Designing a minibinder for FliW, swap by swap

The target is the flagellar assembly protein FliW from Cohnella.

Target sequence: MIIQSSVLGEVEIEAEKAVKFTQGMPGFEDTTSFVLLQPDPSLPFTYMQSLDQAEVVFLLADPFVFSPEYDLRLSEDTVEELQIKGEQDVQVWSVVTLRESIETATMNLLAPVVINVREKLGRQVVLTSSNYSTRQLLSPAASREETKSTGDGA

Starting minibinder sequence: MKLFEKKGNIIVVVPKLSKEDKEKIMRVAKEKIEEVEKKGEFPIGMFTLELTSGEEVTYLVQKYKDTILILPVR

In silico complex, binder last:
């Protein structure tokens, strides 16, 4: 099937690769079907493109590459909701927020995107018992604490 | 149509660009990564270019395991 992306233009995808987001994405509840467009499986970035809205596209980063100490533990409710039967079902991604420069680019470690790649189900999960940041800087040289708060956009 | 092109160790997300634009994008991306690596920083960067069409496009560039990924983001 052919879909439209504001970033990538016209993209041909296999319909069976669509991922249903059981609760949508916060702020984008009008679209619940997405596809991952990964340039290379060995690299730590992918696009997550809405099938229905060309302007709805997320940049996702592998949180384990950028924060090697990242430790994700899914609740039993999340495991059941996403129909996860084993670790091989699971991909974990962090939503990247880009601003004017890479030094201010952040990833959301508190609320990762969790995808069951076998069942094609996903959701953004809040890690309620963790102290992870919603605005973890991508660049380690810019990982110093920010002096001012910024609003979240996800 | 190809969404991703690979030239050596460089992967560019380029849905349809002229040869001139592709060469410029790859050159600036490589320069950006070299600049960051000389400072000892994590090998990720951003840059904006005006294409031959007159369109301005912002790219994310990231080096990982000797591969350079170049992504349009805006």
């Amino acid at each position: 099937m052919i879909i439209q992306s504001s970033v990538l233009g016209e993209v041909e995808i296999e319909a069976e690769k669509a991922v249903k987001f059981t609760q949508g994405m916060p702020g984008f509840e009008d679209t619940t079907s997405f596809v991952l467009l990964q340039p290379d499986p060995s690299l730590p970035f992918t696009y997550m493109q809405s099938l229905d809205q060309a302007e709805v596209v997320f940049l996702l980063a592998d949180p384990f590459v950028f924060s090697p100490e990242y430790d994700l533990r899914l609740s039993e409710d999340t495991v059941e909701e996403l129909q996860i039967k084993g670790e091989q079902d699971v991909q974990v991604w962090s939503v990247v927020t880009l601003r004017e420069s890479i030094e201010t680019a952040t990833m959301n470690l508190l609320a990762p995107v969790v995808i069951n790649v076998r069942e094609k189900l996903g959701r953004q999960v809040v890690l309620t018992s963790s102290n992870y940041s919603t605005r973890q800087l991508l660049s380690p040289a810019a990982s110093r604490e920010e002096t001012k708060s910024t609003g979240d956009g996800a | 149509m190809k969404l991703f092109e690979k030239k050596g160790n460089i992967i560019v997300v380029v849905p349809k660009l002229s040869k001139e634009d592709k060469e410029k994008i790859m050159r600036v991306a490589k320069e950006k990564i070299e600049e960051v690596e000389k400072k000892g920083e994590f090998p990720i960067g951003m840059f904006t270019l005006e294409l031959t069409s007159g369109e301005e496009v912002t790219y994310l560039v990231q080096k990982y395991k000797d591969t350079i990924l170049i992504l349009p983001v805006r």

All structures and binding outcomes here are computed predictions, and none comes from an assay.

The first mutant swaps the binder's Leu3 to Lys, and its affinity is estimated to be lower than that of the starting design. Leu3 sits in a loop against the target's Val11. The mutant cannot be placed reliably on FliW, so its contacts are unknown, but a charged side chain is plausibly a poor partner for greasy valine.

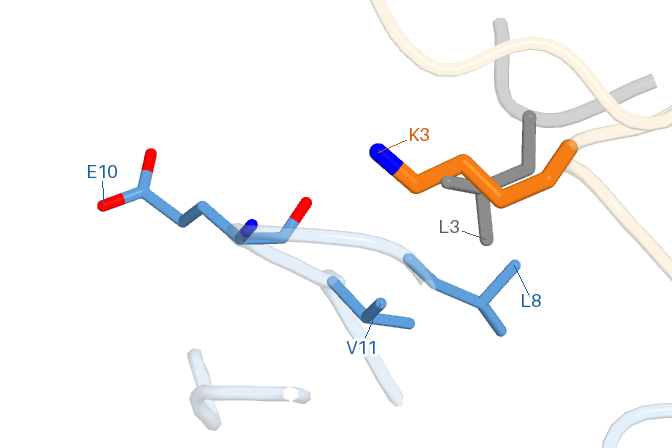
Leu3 to Lys, overlaid on the earlier pose near the target's Leu8, Glu10 and Val11, with the old side chain gray, the new one orange and target residues blue. These views use one predicted model apiece and draw its polar contacts as dashes; only those that persist from model to model count as bonds in the text.

Next come Val13 to Leu, Leu60 to Ala and Arg74 to Asn together. Predicted binding goes down, again without a trustworthy pose. In the starting design, Val13 and Arg74 only graze FliW, while Leu60, on the fourth strand, rests against its Phe45. Trimming that leucine may remove useful hydrophobic surface, though any of the three could be responsible.

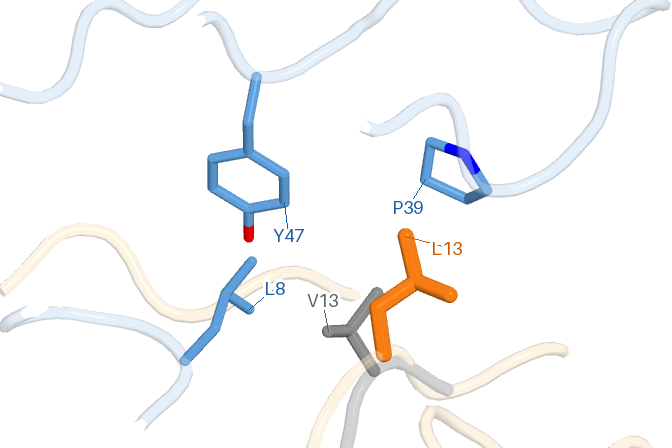
Val13 to Leu, overlaid on the earlier pose near the target's Leu8, Pro39 and Tyr47.

Upon swapping Gln62 to Leu, the complex is predicted to form far more readily. This fourth-strand position meets the target's Pro44 and Phe45 both before and after, so the difference probably lies in chemistry. Glutamine's amide gives up water when buried and finds no hydrogen-bonding partner in those rings, whereas leucine suits their nonpolar faces. This mutant becomes the current lead.

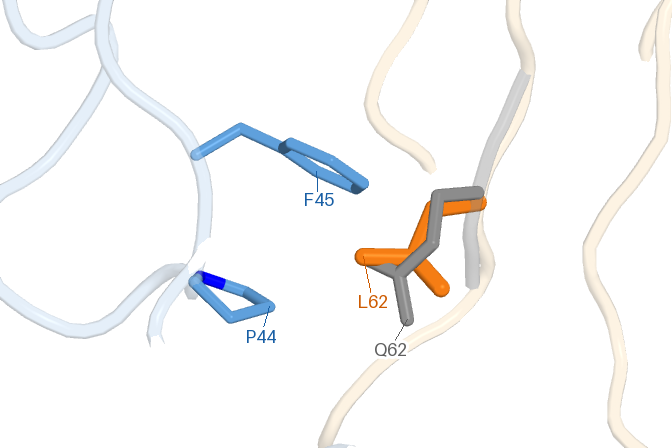
Gln62 to Leu beside the target's Pro44 and Phe45.

With Leu3 to Val, Glu41 to Leu and Phe42 to Leu, estimated affinity is lower than the current lead's. In the lead, Leu3 reaches the target's Leu8, Val11 and Leu37, but the shorter valine keeps only Val11. In another binder loop, Leu42 holds the target's Phe66 and lets go of Pro140. New contacts, from Leu41 to FliW's Ala142 and from Val13 to its Leu8, apparently do not compensate.

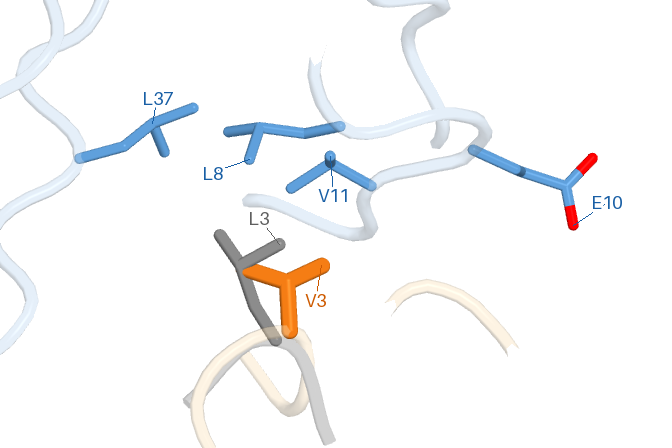
Leu3 to Val near the target's Leu8, Glu10, Val11 and Leu37.

Swapping Glu41 to Lys leaves predicted binding about level. Neither side chain at this loop position makes lasting contact with FliW, which likely explains why even reversing the charge matters so little. The lead keeps its glutamate.

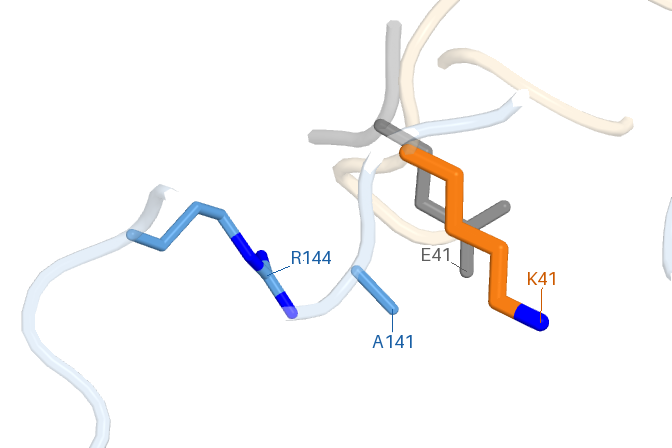
Glu41 to Lys near the target's Ala141 and Arg144.

After Leu3 to Phe, Phe4 to Trp and Glu41 to Met, the complex is expected to form about as readily as before, so the lead stands. Phe3 keeps leucine's partners and adds the target's Gln38 and Pro39, while Trp4, on the first strand, gives up Leu37 and Gln38 and retains only Pro39. Met41 finds FliW's Ala141. The larger side chains seem mostly to redistribute contact.

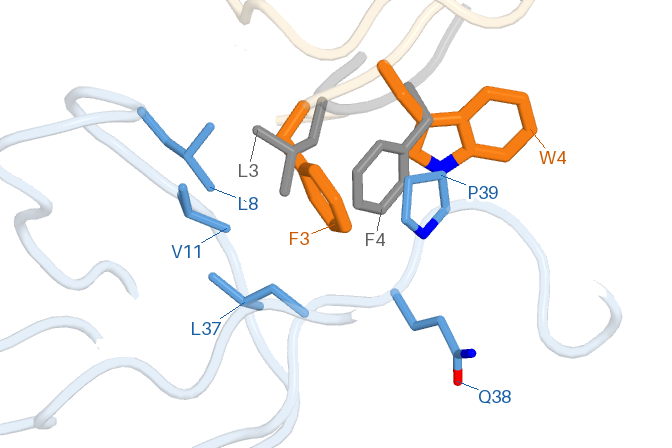
Leu3 to Phe and Phe4 to Trp among the target's Leu8, Val11, Leu37, Gln38 and Pro39.

The mutant combining Phe42 to Trp and Leu60 to Ile has an estimated affinity far below the current lead's. Trp42 meets the same target residues as phenylalanine, Phe66 and Pro140. Ile60, however, leaves the target's Phe45 for Leu98, and nearby Leu62 loses touch with FliW's Pro44. Isoleucine branches closer to the backbone than leucine, which may spoil the fit around Phe45, although tryptophan's bulk could contribute too.

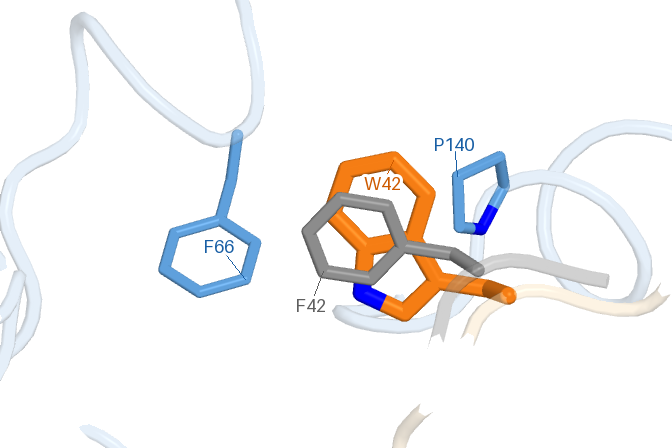
Phe42 to Trp beside the target's Phe66 and Pro140.

Pairing Ile44 to Arg with Arg74 to Trp sends predicted binding sharply down. Ile44, on the third strand, nestles among the target's Phe45, Ile102 and Leu138, and arginine trades all that for a hydrogen bond to the Leu138 backbone. At the binder's tip, Trp74 gives up a hydrogen bond to the backbone of FliW's Arg99 and settles against Val7, Tyr47, Val57, Phe58 and Leu59. That broad new contact does not rescue the mutant, and putting a charge in Ile44's oily site is a likely cost.

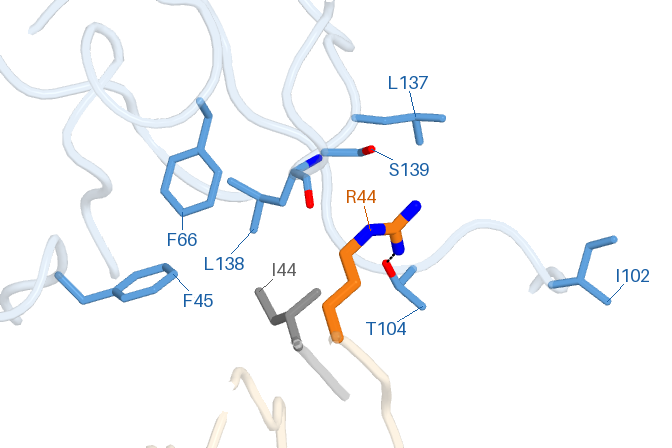
Ile44 to Arg with the target's Phe45, Phe66, Ile102 and Leu138.

With Leu60 to Ile and Pro72 to Trp, the complex is predicted to form less readily. On the fifth strand, Trp72 preserves both proline's contact with the target's Val7 and the backbone hydrogen bond to its Tyr47. Ile60 again moves from Phe45 to Leu98. Seeing the same shift in two weaker mutants casts suspicion on isoleucine, though it is never tried alone.

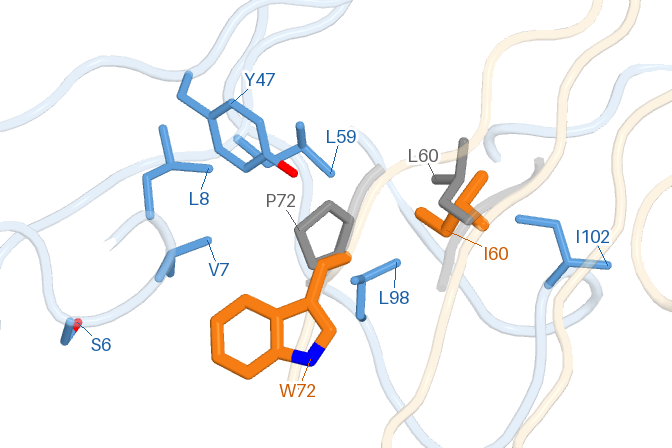
Pro72 to Trp and Leu60 to Ile near the target's Val7, Tyr47, Leu59 and Leu98.

The Leu71 to Met mutant's affinity is estimated to be higher than the current lead's. This fifth-strand residue lies against the target's Phe45 and Tyr47, and methionine keeps both while also reaching Pro39. Its longer, flexible chain may mold itself better to the aromatic rings. Met71 is carried forward.

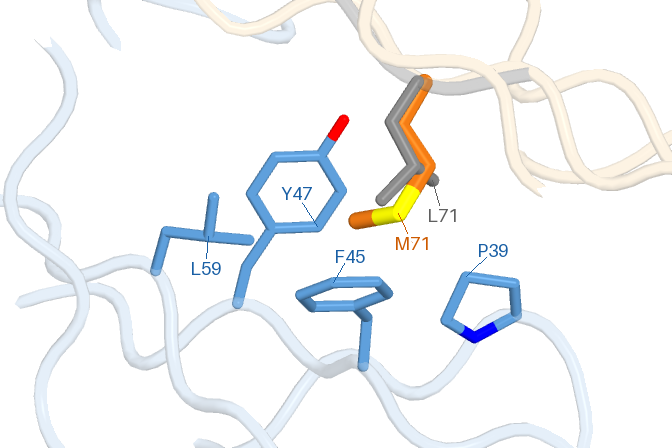
Leu71 to Met among the target's Pro39, Phe45, Tyr47 and Leu59.

Swapping Phe42 to Met leaves predicted binding essentially unchanged. Methionine stays against the target's Phe66 and exchanges Pro140 for Ser139. An aromatic ring seems unnecessary in this loop, but the swap offers no clear advantage and the lead stays as it is.

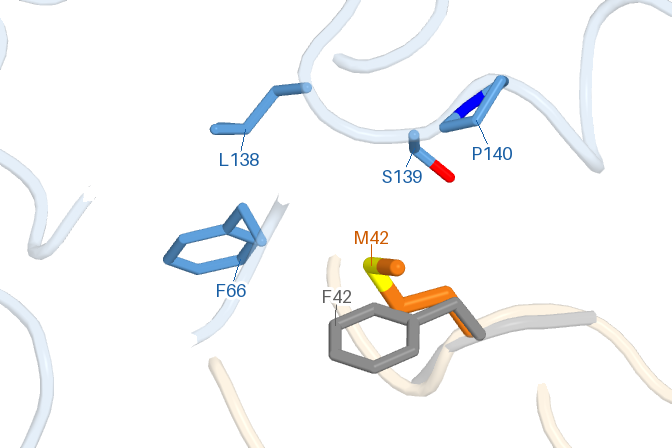
Phe42 to Met near the target's Phe66, Ser139 and Pro140.

Upon combining Met1 to Ser, Val13 to Ala and Phe42 to Met, the complex is expected to form more readily, and all three swaps enter the lead. Met42 behaves as it did alone, when it was neutral, which points to the other swaps or the combination. Position 1 has no stable contact either way. On the second strand, Ala13 draws back from the target's Tyr47 and the binder's Phe4 now meets that ring, so the smaller residue may be making room for a neighbor.

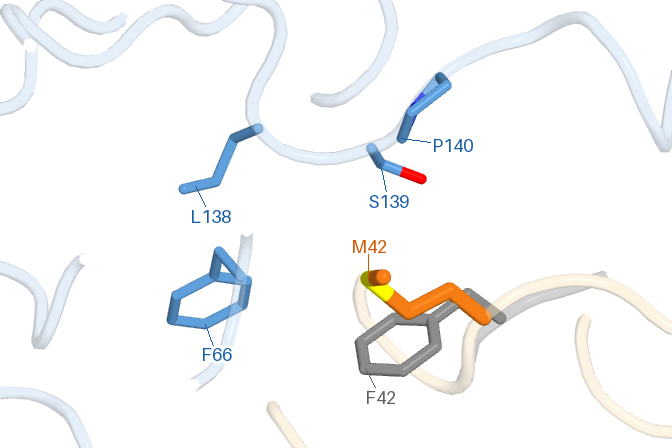
Phe42 to Met with the target's Phe66, Leu138, Ser139 and Pro140.

For Pro15 to Asn, estimated affinity is close to that of the current lead, which is retained. Asparagine keeps this loop's contact with the target's Leu8 and adds hydrogen bonds to the backbone of Leu8 and Glu10. Such bonds may do little more than replace those both partners would otherwise make with water.

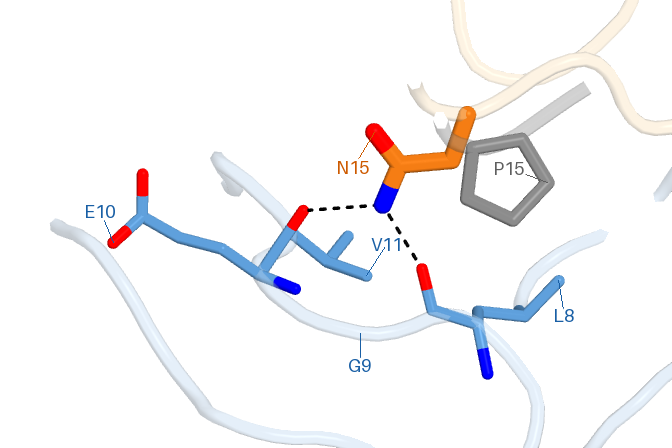
Pro15 to Asn beside the target's Leu8, Gly9, Glu10 and Val11.

Swapping Ile11 to Trp, Tyr64 to Phe and Leu69 to His together brings a steep fall in predicted binding, and the binder shifts on FliW. Trp11, on the second strand, only brushes the target's Asp40, where isoleucine sat snugly. Phe64, on the fourth, trades the target's Val65 for Ser42. His69, on the fifth, keeps Leu43 but leaves Pro39 and Phe45 for Asp40. A polar histidine may suit that hydrophobic patch poorly, but the blame cannot be apportioned.

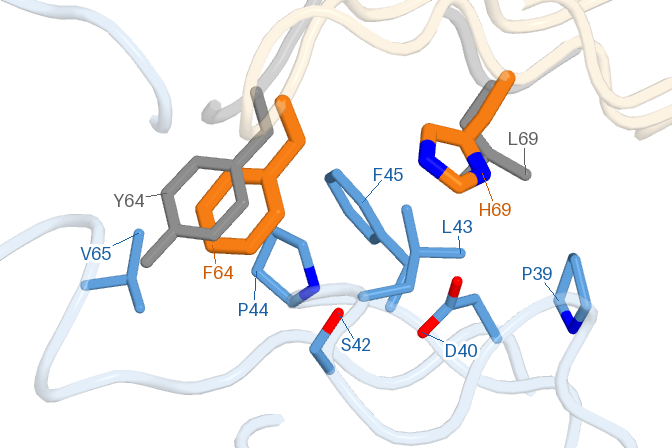
Tyr64 to Phe and Leu69 to His near the target's Pro39, Asp40, Leu43, Phe45 and Val65.

After Leu3 to Ala and Ala13 to Lys, the complex is predicted to form much less readily, and no dependable pose emerges. Alanine is probably too short to cover the target's Leu8, Val11 and Leu37 as Leu3 does. Lysine, meanwhile, brings length and charge to a spot near FliW's Leu8 and Tyr47. Either could be costly.

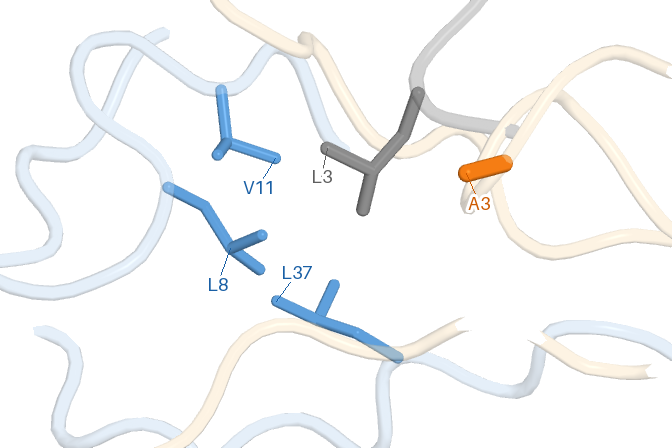
Leu3 to Ala, overlaid on the earlier pose near the target's Leu8, Val11 and Leu37.

The mutant with Pro15 to Tyr and Gly45 to Asp has a higher estimated affinity than the current lead, and takes its place. Proline touches only the target's Leu8, whereas tyrosine's broad ring spreads across Val7, Leu8 and Gly9. Position 45, on the third strand, just skims FliW's Ile102 either way. Elsewhere, the binder's Phe4, Met46 and Met71 pick up the target's Leu8, Leu98 and Leu59 respectively, while contact with its Leu37 is lost. Tyrosine is the more obvious contributor, but neither swap is isolated.

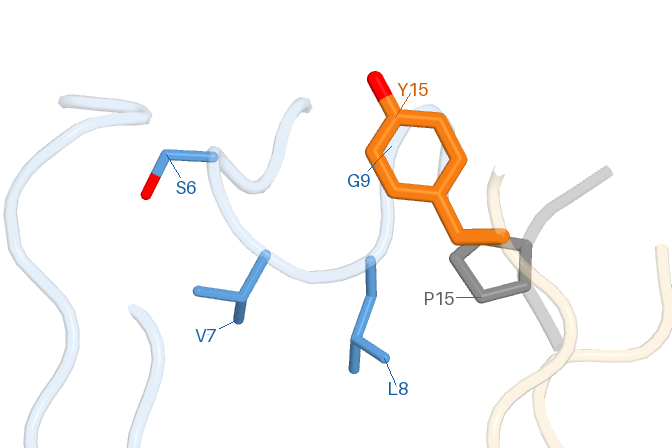
Pro15 to Tyr beside the target's Ser6, Val7, Leu8 and Gly9.

With Glu41 to Asp and Met71 to Leu, predicted binding holds roughly steady, and the lead is kept. Position 41 remains at the fringe of the interface. Leu71 retains the target's Phe45 and Tyr47 but not Leu59, and the binder's Pro72 slips off Val7. Since this undoes an earlier gain at no clear cost, methionine's advantage may depend on the surrounding sequence.

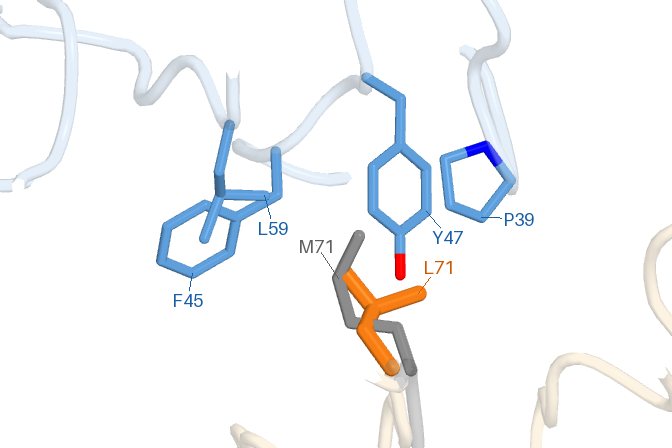
Met71 to Leu among the target's Pro39, Phe45, Tyr47 and Leu59.

Upon swapping Phe4 to Leu, Tyr64 to Leu and Arg74 to Gln, the complex is expected to form far less readily. Leu4 keeps the target's Pro39 but loses Leu8 and Tyr47, and Leu64 keeps Leu43 but loses Pro44 and Val65. Gln74 lacks arginine's hydrogen bond to the backbone of FliW's Arg99. All three side chains are smaller than those they replace, and their reduced reach plausibly adds up.

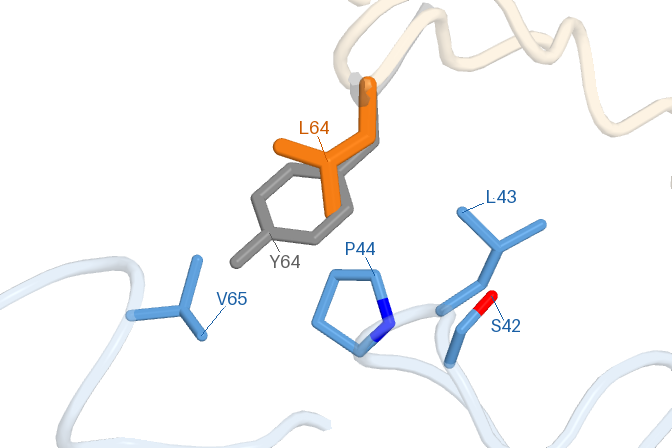
Tyr64 to Leu near the target's Ser42, Leu43, Pro44 and Val65.

The best design overall is the lead that emerged from Pro15 to Tyr and Gly45 to Asp. It carries Ser1, Ala13, Tyr15, Met42, Asp45, Leu62 and Met71, has a confidently modelled interface, and is predicted to bind far better than the starting design.

Final sequence: SKLFEKKGNIIVAVYKLSKEDKEKIMRVAKEKIEEVEKKGEMPIDMFTLELTSGEEVTYLVLKYKDTILIMPVR

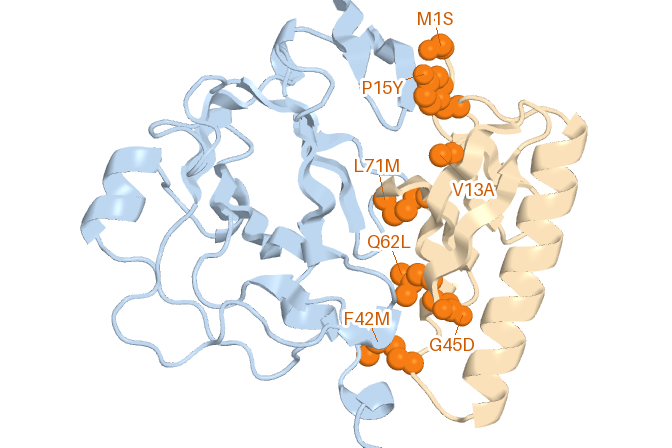
The final complex, with the target pale blue, the binder pale orange and side chains that differ from the start shown as orange spheres.

For FliW, the predictions favor a hydrophobic binder face centered on the target's Phe45, which is covered by the binder's Ile44, Leu60, Leu62, Leu69 and Met71. The clearest preference is for leucine over glutamine at position 62, while position 71 accepts methionine or leucine. Around that center, they favor a sizable nonpolar residue at position 3 for the target's Leu8 and Val11, and phenylalanine or methionine at 42 for its Phe66. With evidence only from combined swaps, they also favor aromatic rings at 4, 15 and 64, a small residue at 13, and Arg74 reaching the target's backbone. Position 41 appears tolerant.

The changes to avoid, by these predictions, are charged or polar side chains in the greasy sites at 3, 44, 62 and 69, shorter ones at 3, 4 and 64, and anything that draws position 60 away from FliW's Phe45, though many of these warnings also rest on combined swaps. Extra bulk or hydrogen bonds do not reliably improve predicted binding, and a close nonpolar fit is the better guide.